The target was a bacterial protein of the flavin reductase family. Its binding site combined short helical stretches with loops, and presented aromatic side chains interspersed with charged and polar ones.

The target sequence: MPEQQWSSFSSARPPFRFTDELTTSWMLVTSGKPDDLGTMTVSWGGSGFIWNHDVVFLVIRESRNTLSYLKKNPTFSLTLFDSSYHDKLYFCGRNSGRDTDKIAHCSFTPLFDGAEQTPYFDEARYALICRQLFRTTIEKDGFLDLAPQDLWEKWYNTGIHTGDKHQLIIASIEKVLSKGDPANG

The starting design, a minibinder of 67 residues: MKYTRRDKQIAFNYFDHFEGLIEDEKALERLDELLRKAIANDDDEAMAEFIELMDERMEDGLFDFLR

Computed backbone of the complex, before any changes:
Amino acid sequence: MPEQQWSSFSSARPPFRFTDELTTSWMLVTSGKPDDLGTMTVSWGGSGFIWNHDVVFLVIRESRNTLSYLKKNPTFSLTLFDSSYHDKLYFCGRNSGRDTDKIAHCSFTPLFDGAEQTPYFDEARYALICRQLFRTTIEKDGFLDLAPQDLWEKWYNTGIHTGDKHQLIIASIEKVLSKGDPANG
Amino acid sequence: MKYTRRDKQIAFNYFDHFEGLIEDEKALERLDELLRKAIANDDDEAMAEFIELMDERMEDGLFDFLR
């Protein structure tokens, strides 16, 4: 051994600054069941407090295979990894699960939490177990910025993602799992 | 020429979004290699080379704010 054990953190607010880690370390969003999972790298999003829930919000492009899992399953995990995993997170961000078995390629070990069997990865340092509360499409008519910024044109009407809108997902953080909290803690 | 991890995230998002406008397959392979190295190894020289090649292929100055 001794492999470190997972334990539940005492708060729905993880012991790291969410946006700092999301933008520097990235995270994997993972959804599905033991026999069929989808995962992808996310780097856009944040955390907050809405409807009296501690929440995360994420944006997932409609073209991403993982979105089909998020539409079928009420929960997902966000997993935060040590910086030595950046090569694998790069791979998971650049490749579609439609075309490649990303979990096998990266040698990730799926674990499953609770009644929903929410998938997460044993190689992570933290796992946020999240339940989707709200999902909507980011549409052009929601953008209030005008030229020269024109975020709609830049991110949704230029390049390979023309017409490929993000789904905005707001989810409650139901549990924070931490690796490195021994059985005595 | 030191780049933050946030700079590298921005570069990743730009590459992921705009790579389809680059027709040169060898340039795309090189860009992918450089960016992966920049991110995985925290390699500022690879990052600088990525920016130069990306701007050359895009002809848009996407990264002028980093120079």

The binder's first helix ran from target Thr24 and Trp26, past Trp44, to the segment from Lys154 to His161. Its second helix lay against the target helix bearing Asp87, Tyr90 and Arg94. Every structure and outcome here was computed, and no affinity was measured.

The first variant carried F18H, replacing a first-helix phenylalanine that rested on target Thr158. Predicted binding was weaker, and the starting design was kept. The variant could not be placed reliably on the target, so I can only infer that the smaller, more polar imidazole was a poor substitute for a phenyl ring.

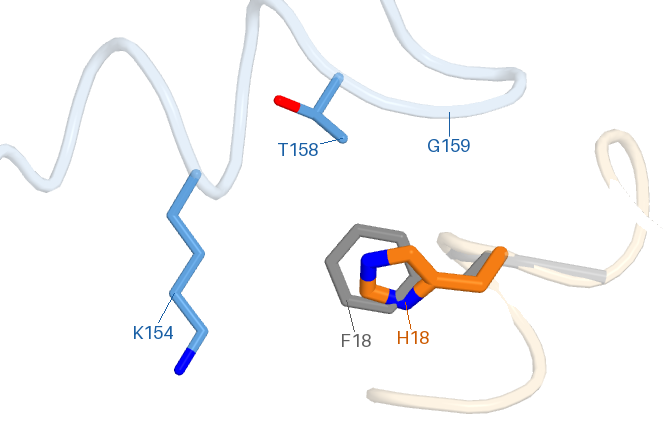
F18H overlaid on the earlier design's pose, with the old side chain in gray, the new one in orange, and target Lys154, Thr158 and Gly159 in blue. Dashes in these pictures mark polar contacts in a single prediction; the text goes by what most predictions agree on, which may be fewer bonds.

Y14E and F15L came together. Binder Tyr14 had hydrogen-bonded to target Lys154 and lain against both that lysine and Trp155, while binder Phe15 leaned on target Arg94. The pair was predicted to destabilize the complex and was dropped. No dependable binding geometry emerged. Glutamate might in principle pair with lysine, but removing two aromatic rings probably cost packing surface; which loss mattered more was unresolved.

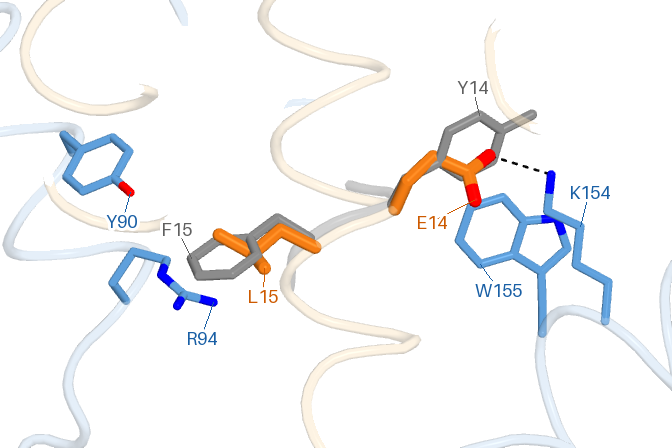
Y14E and F15L with target Tyr90, Arg94, Lys154 and Trp155.

Another variant changed the same tyrosine, as Y14W, along with D32W in the second helix. Binder Asp32 had hydrogen-bonded to and pressed against target Tyr90, and formed a salt bridge with Arg94. This variant was predicted to bind more weakly than the starting design, which stayed in place. Its position on the target was uncertain. Tryptophan cannot form that salt bridge, and either indole may have been too bulky.

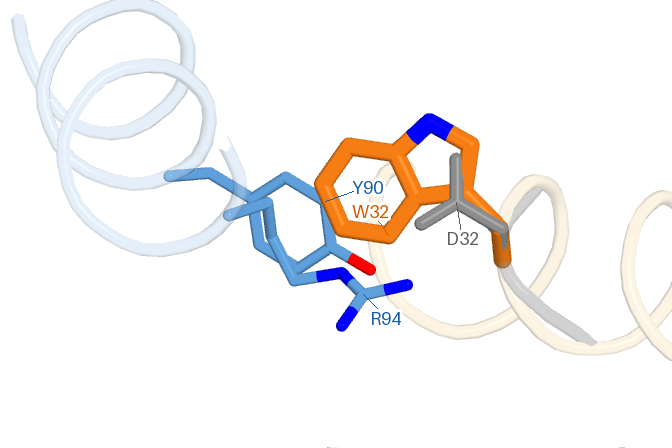
D32W superimposed on the earlier design's pose, beside target Tyr90 and Arg94.

R5M and H17Q altered opposite ends of the first helix. Binder Arg5 had touched target Thr24 and hydrogen-bonded to His86; binder His17 had hydrogen-bonded to target Arg61 and sat against Trp155 and His161. Predicted binding was stronger, making this the best design so far.

Met5 lay against target Thr24 and His86. Gln17 preserved the histidine's contacts and added hydrogen bonds to the target backbone at Lys154, Trp155 and Thr158. A flexible amide can accept a hydrogen bond from arginine while donating to main-chain carbonyls, which plausibly suited this spot, although the gain could not be assigned to either replacement alone.

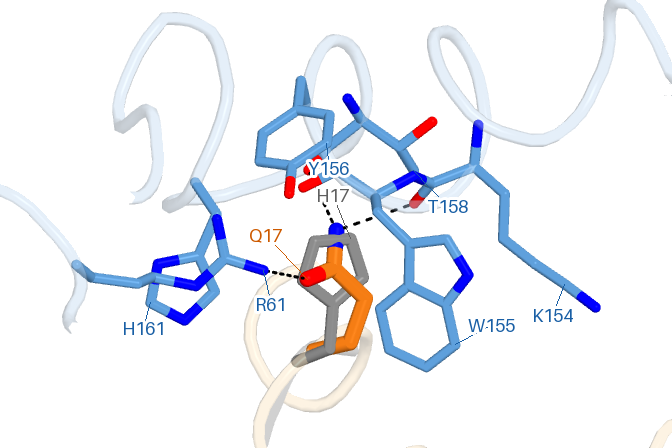
H17Q among target Arg61, Lys154, Trp155, Tyr156, Thr158 and His161.

On that background, N13D replaced a first-helix asparagine that nestled against target Trp44 and Trp155. The replacement was predicted to stabilize the complex and was carried forward. Asp13 stayed against both rings and gained a hydrogen bond to Trp44, probably because a carboxylate is a better acceptor for the indole NH than an amide of nearly the same shape. Elsewhere, binder Met5 reached target Trp26, and binder Gln9 lost its hydrogen bond to the backbone of target Ser43.

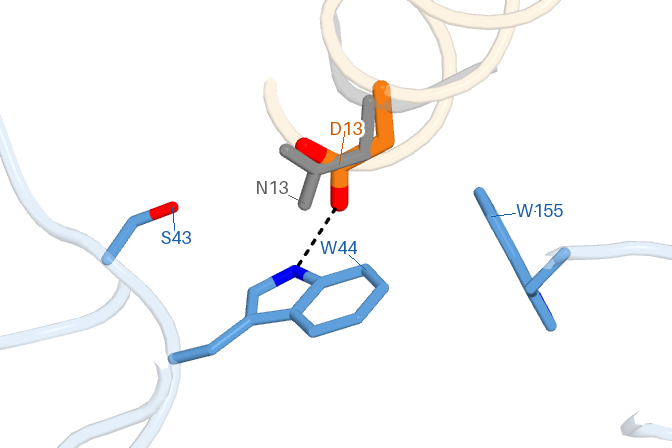
N13D with target Ser43, Trp44 and Trp155.

Next came G20N with A40H. Binder Gly20, in the first helix, had only grazed target Ile160, and binder Ala40, in the second, had touched target Asp87. Predicted binding was much weaker, and neither was kept. Asn20 did settle against Ile160, His40 remained against Asp87, and binder Gln17 gained a main-chain hydrogen bond with Ile160. However, the salt bridge from binder Arg36 to target Asp87 disappeared, as did backbone hydrogen bonds linking binder Asp16 to target His161 and binder Asp32 to target Tyr90. Extra bulk at one or both small positions may have shifted the binder, so that new contacts came at the expense of existing ones.

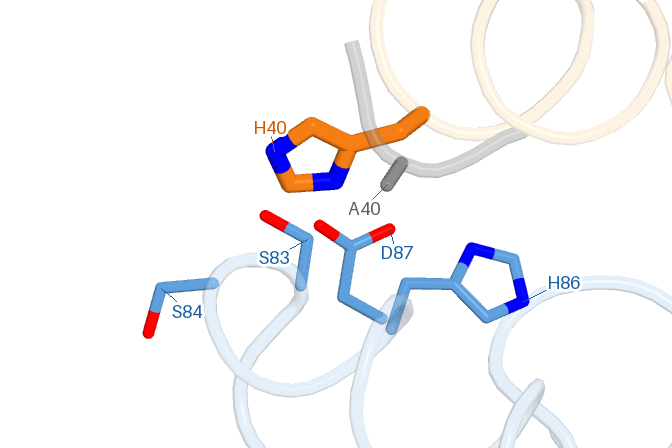
A40H near target Ser83, Ser84, His86 and Asp87.

Q9T shortened a first-helix glutamine that by then lay on target Trp26 and hydrogen-bonded to it and to Ser43. The variant was predicted to bind more tightly and became the best design so far. Thr9 kept a hydrogen bond to Trp26 and exchanged the Ser43 bond for one to the backbone of target Thr23. A hydroxyl held close to the helix seemed to fit these partners well, with less flexibility to lose on binding.

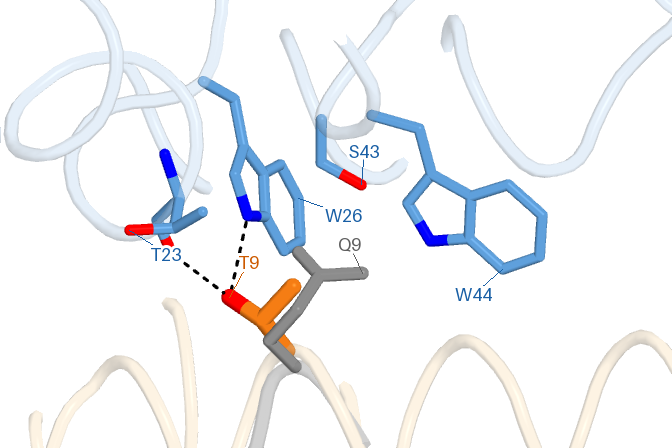
Q9T with target Thr23, Trp26, Ser43 and Trp44.

F18R and A40W were then combined. Binder Phe18 had covered target Lys154 and Thr158, and binder Ala40 still adjoined target Asp87. Together they were predicted to destabilize the complex severely and were discarded. There was no trustworthy pose to inspect. Arginine would bring positive charge near Lys154, and tryptophan might crowd Asp87, so either could have been responsible.

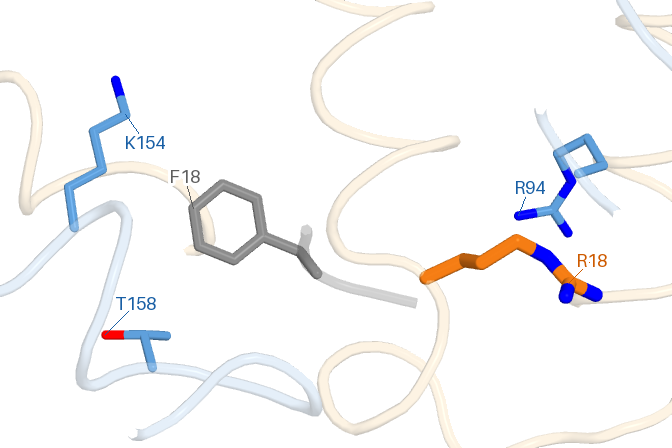
F18R placed on the earlier design's pose, with target Arg94, Lys154 and Thr158.

M5Q replaced the binder methionine that spanned target Thr24, Trp26 and His86. Predicted binding weakened, so methionine stayed. Gln5 touched only Thr24. Since the two side chains are similar in length, the likely difference was that a nonpolar thioether lies more comfortably against aromatic rings than an amide does.

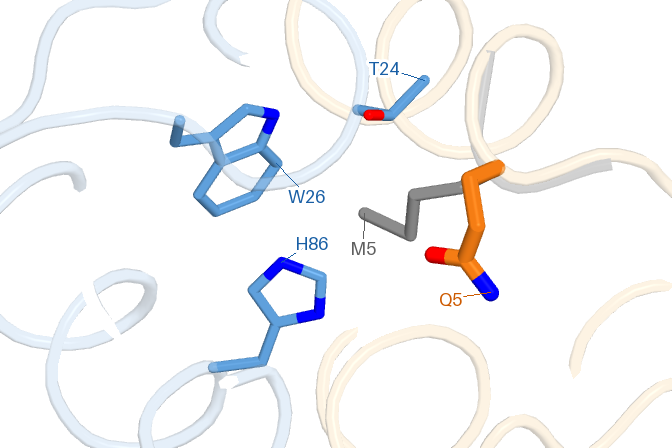
M5Q beside target Thr24, Trp26 and His86.

F12Y added a hydroxyl to the first-helix ring lodged among target Trp26, Tyr90, Gly93 and Arg94. Predicted binding was essentially unchanged, and phenylalanine was retained. Tyr12 had the same neighbors and also hydrogen-bonded to the backbone of Gly93 and Arg94. Those bonds may have only repaid the cost of taking the hydroxyl out of water.

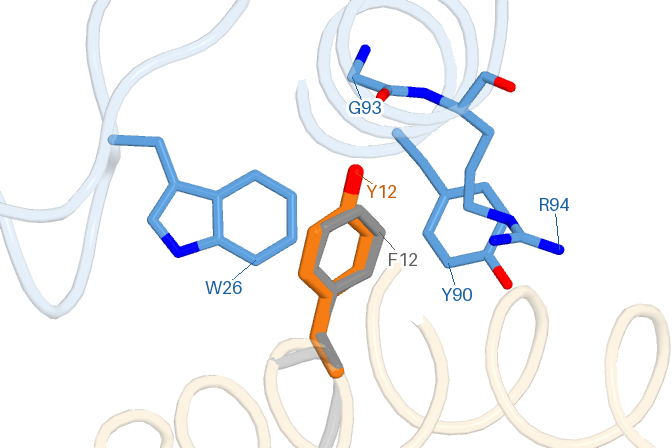
F12Y among target Trp26, Tyr90, Gly93 and Arg94.

T9N and F12R changed that same phenylalanine along with the binder threonine bonded to target Trp26 and the Thr23 backbone. The variant was predicted to bind far more weakly and was set aside. Asn9 hydrogen-bonded to target Trp26 and Ser43, but not Thr23. Arg12 still touched target Trp26 and Tyr90 and bonded to Ser43, but left Gly93 and Arg94. A cation was probably unwelcome beside Arg94, though the lost Thr23 bond could also have contributed.

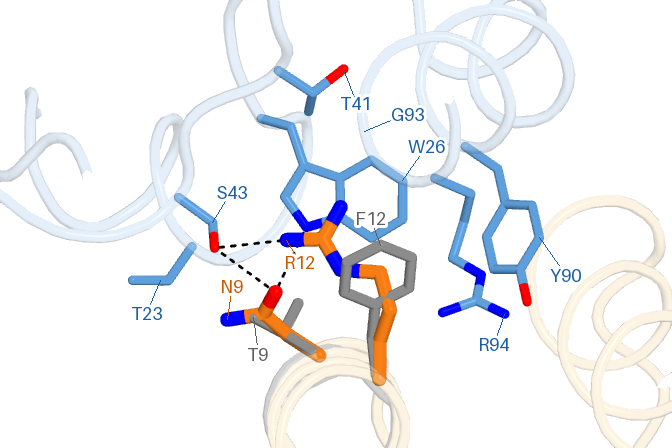
T9N and F12R with target Thr23, Trp26, Ser43, Tyr90, Gly93 and Arg94.

In the second helix, R36S removed an arginine that formed a salt bridge with target Asp87 and lay along Tyr90. The result was weaker predicted binding, and arginine was kept. Ser36 still touched Tyr90, which pointed to the missing charge pair as the likely cause.

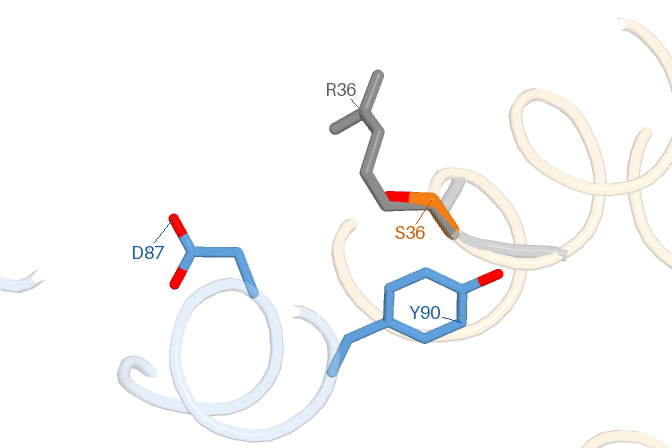
R36S with target Asp87 and Tyr90.

L35V trimmed the neighboring binder leucine, which also rested on target Tyr90. This was predicted to destabilize the complex and was not adopted. Val35 maintained that contact, but binder Met5 lost target Trp26 and binder Phe12 lost target Gly93. Leucine's extra reach may therefore have helped to seat the first helix as well.

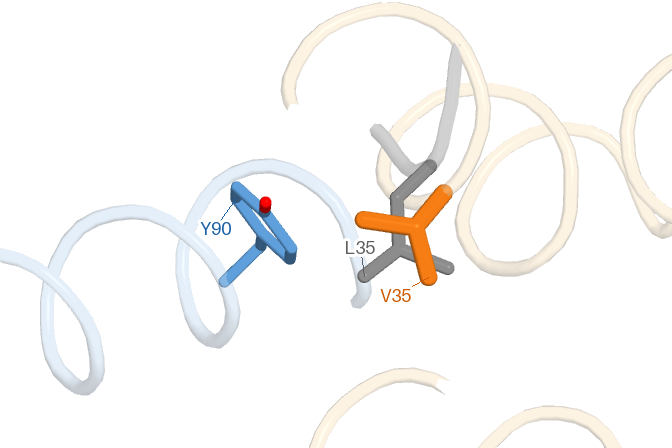
L35V beside target Tyr90.

A40S put a hydroxyl on the binder alanine next to target Asp87. It made no appreciable difference to predicted binding, and alanine remained. Ser40 kept the contact and added a hydrogen bond to Asp87, perhaps one that water could supply equally well.

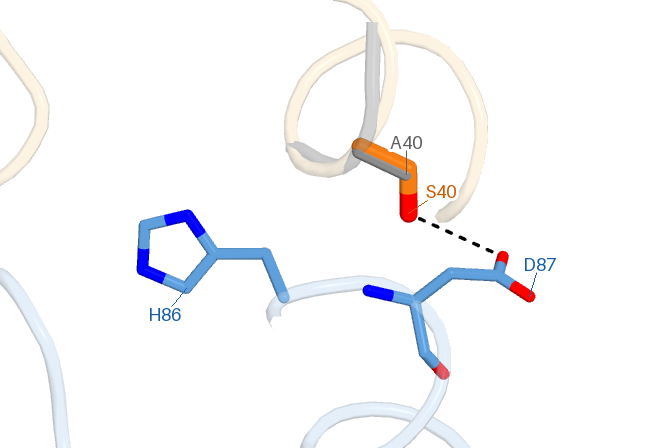
A40S with target His86 and Asp87.

T9R replaced the binder threonine that hydrogen-bonded to target Trp26 and the Thr23 backbone. Predicted binding was far weaker than for the best design so far, and threonine stayed. Arg9 lay on Trp26 and bonded to target Ser43, but the threonine's hydrogen bonds were gone, and binder Met5 no longer reached Trp26. The long, charged side chain apparently disturbed a corner better suited to a compact one.

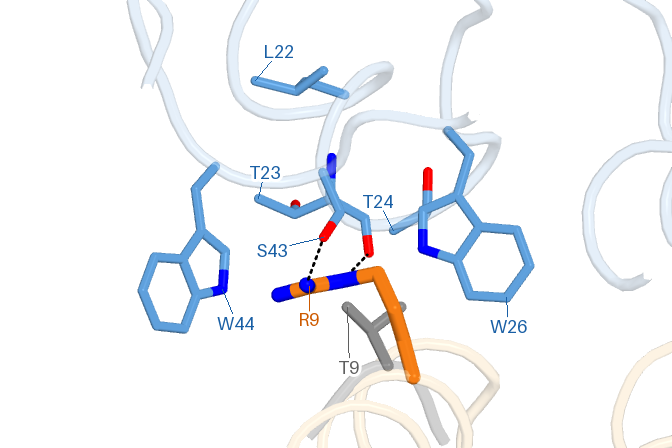
T9R among target Leu22, Thr23, Thr24, Trp26, Ser43 and Trp44.

The best design overall carried R5M, Q9T, N13D and H17Q. It was predicted to bind far more tightly than the starting design, and its interface was modelled with confidence.

The final sequence: MKYTMRDKTIAFDYFDQFEGLIEDEKALERLDELLRKAIANDDDEAMAEFIELMDERMEDGLFDFLR

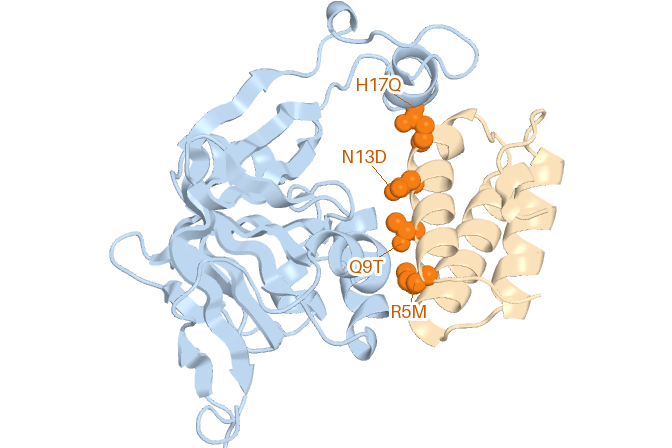
The whole final complex, with the target in pale blue, the binder in pale orange, and side chains that differ from the start as orange spheres.

Along the binder's first helix, the predictions favored nonpolar packing interleaved with well-placed polar groups. Around target Trp26, that meant methionine at position 5, a compact threonine at 9, and phenylalanine or tyrosine at 12. Aspartate at 13 suited target Trp44, and glutamine at 17, tested only alongside Met5, linked target Arg61 to the backbone around Lys154. The binder's aromatic residues at 14, 15 and 18 seemed worth preserving, although only Phe18 was tested alone. Binder Asp16, Glu19 and Asp32 supplied negative charge around target Arg94.

On the second helix, the predictions favored leucine at 35 against target Tyr90 and arginine at 36 opposite target Asp87, with alanine or serine at 40; binder Ile39 added packing but was never varied. They disfavored a polar amide at 5, arginine at 9 and shorter side chains at 35 or 36. Paired replacements also cautioned against arginine at 12 or 18 and added bulk at 20, 32 or 40. An extra hydrogen bond did not by itself ensure stronger predicted binding, so each new contact had to be weighed against what happened across the rest of the interface.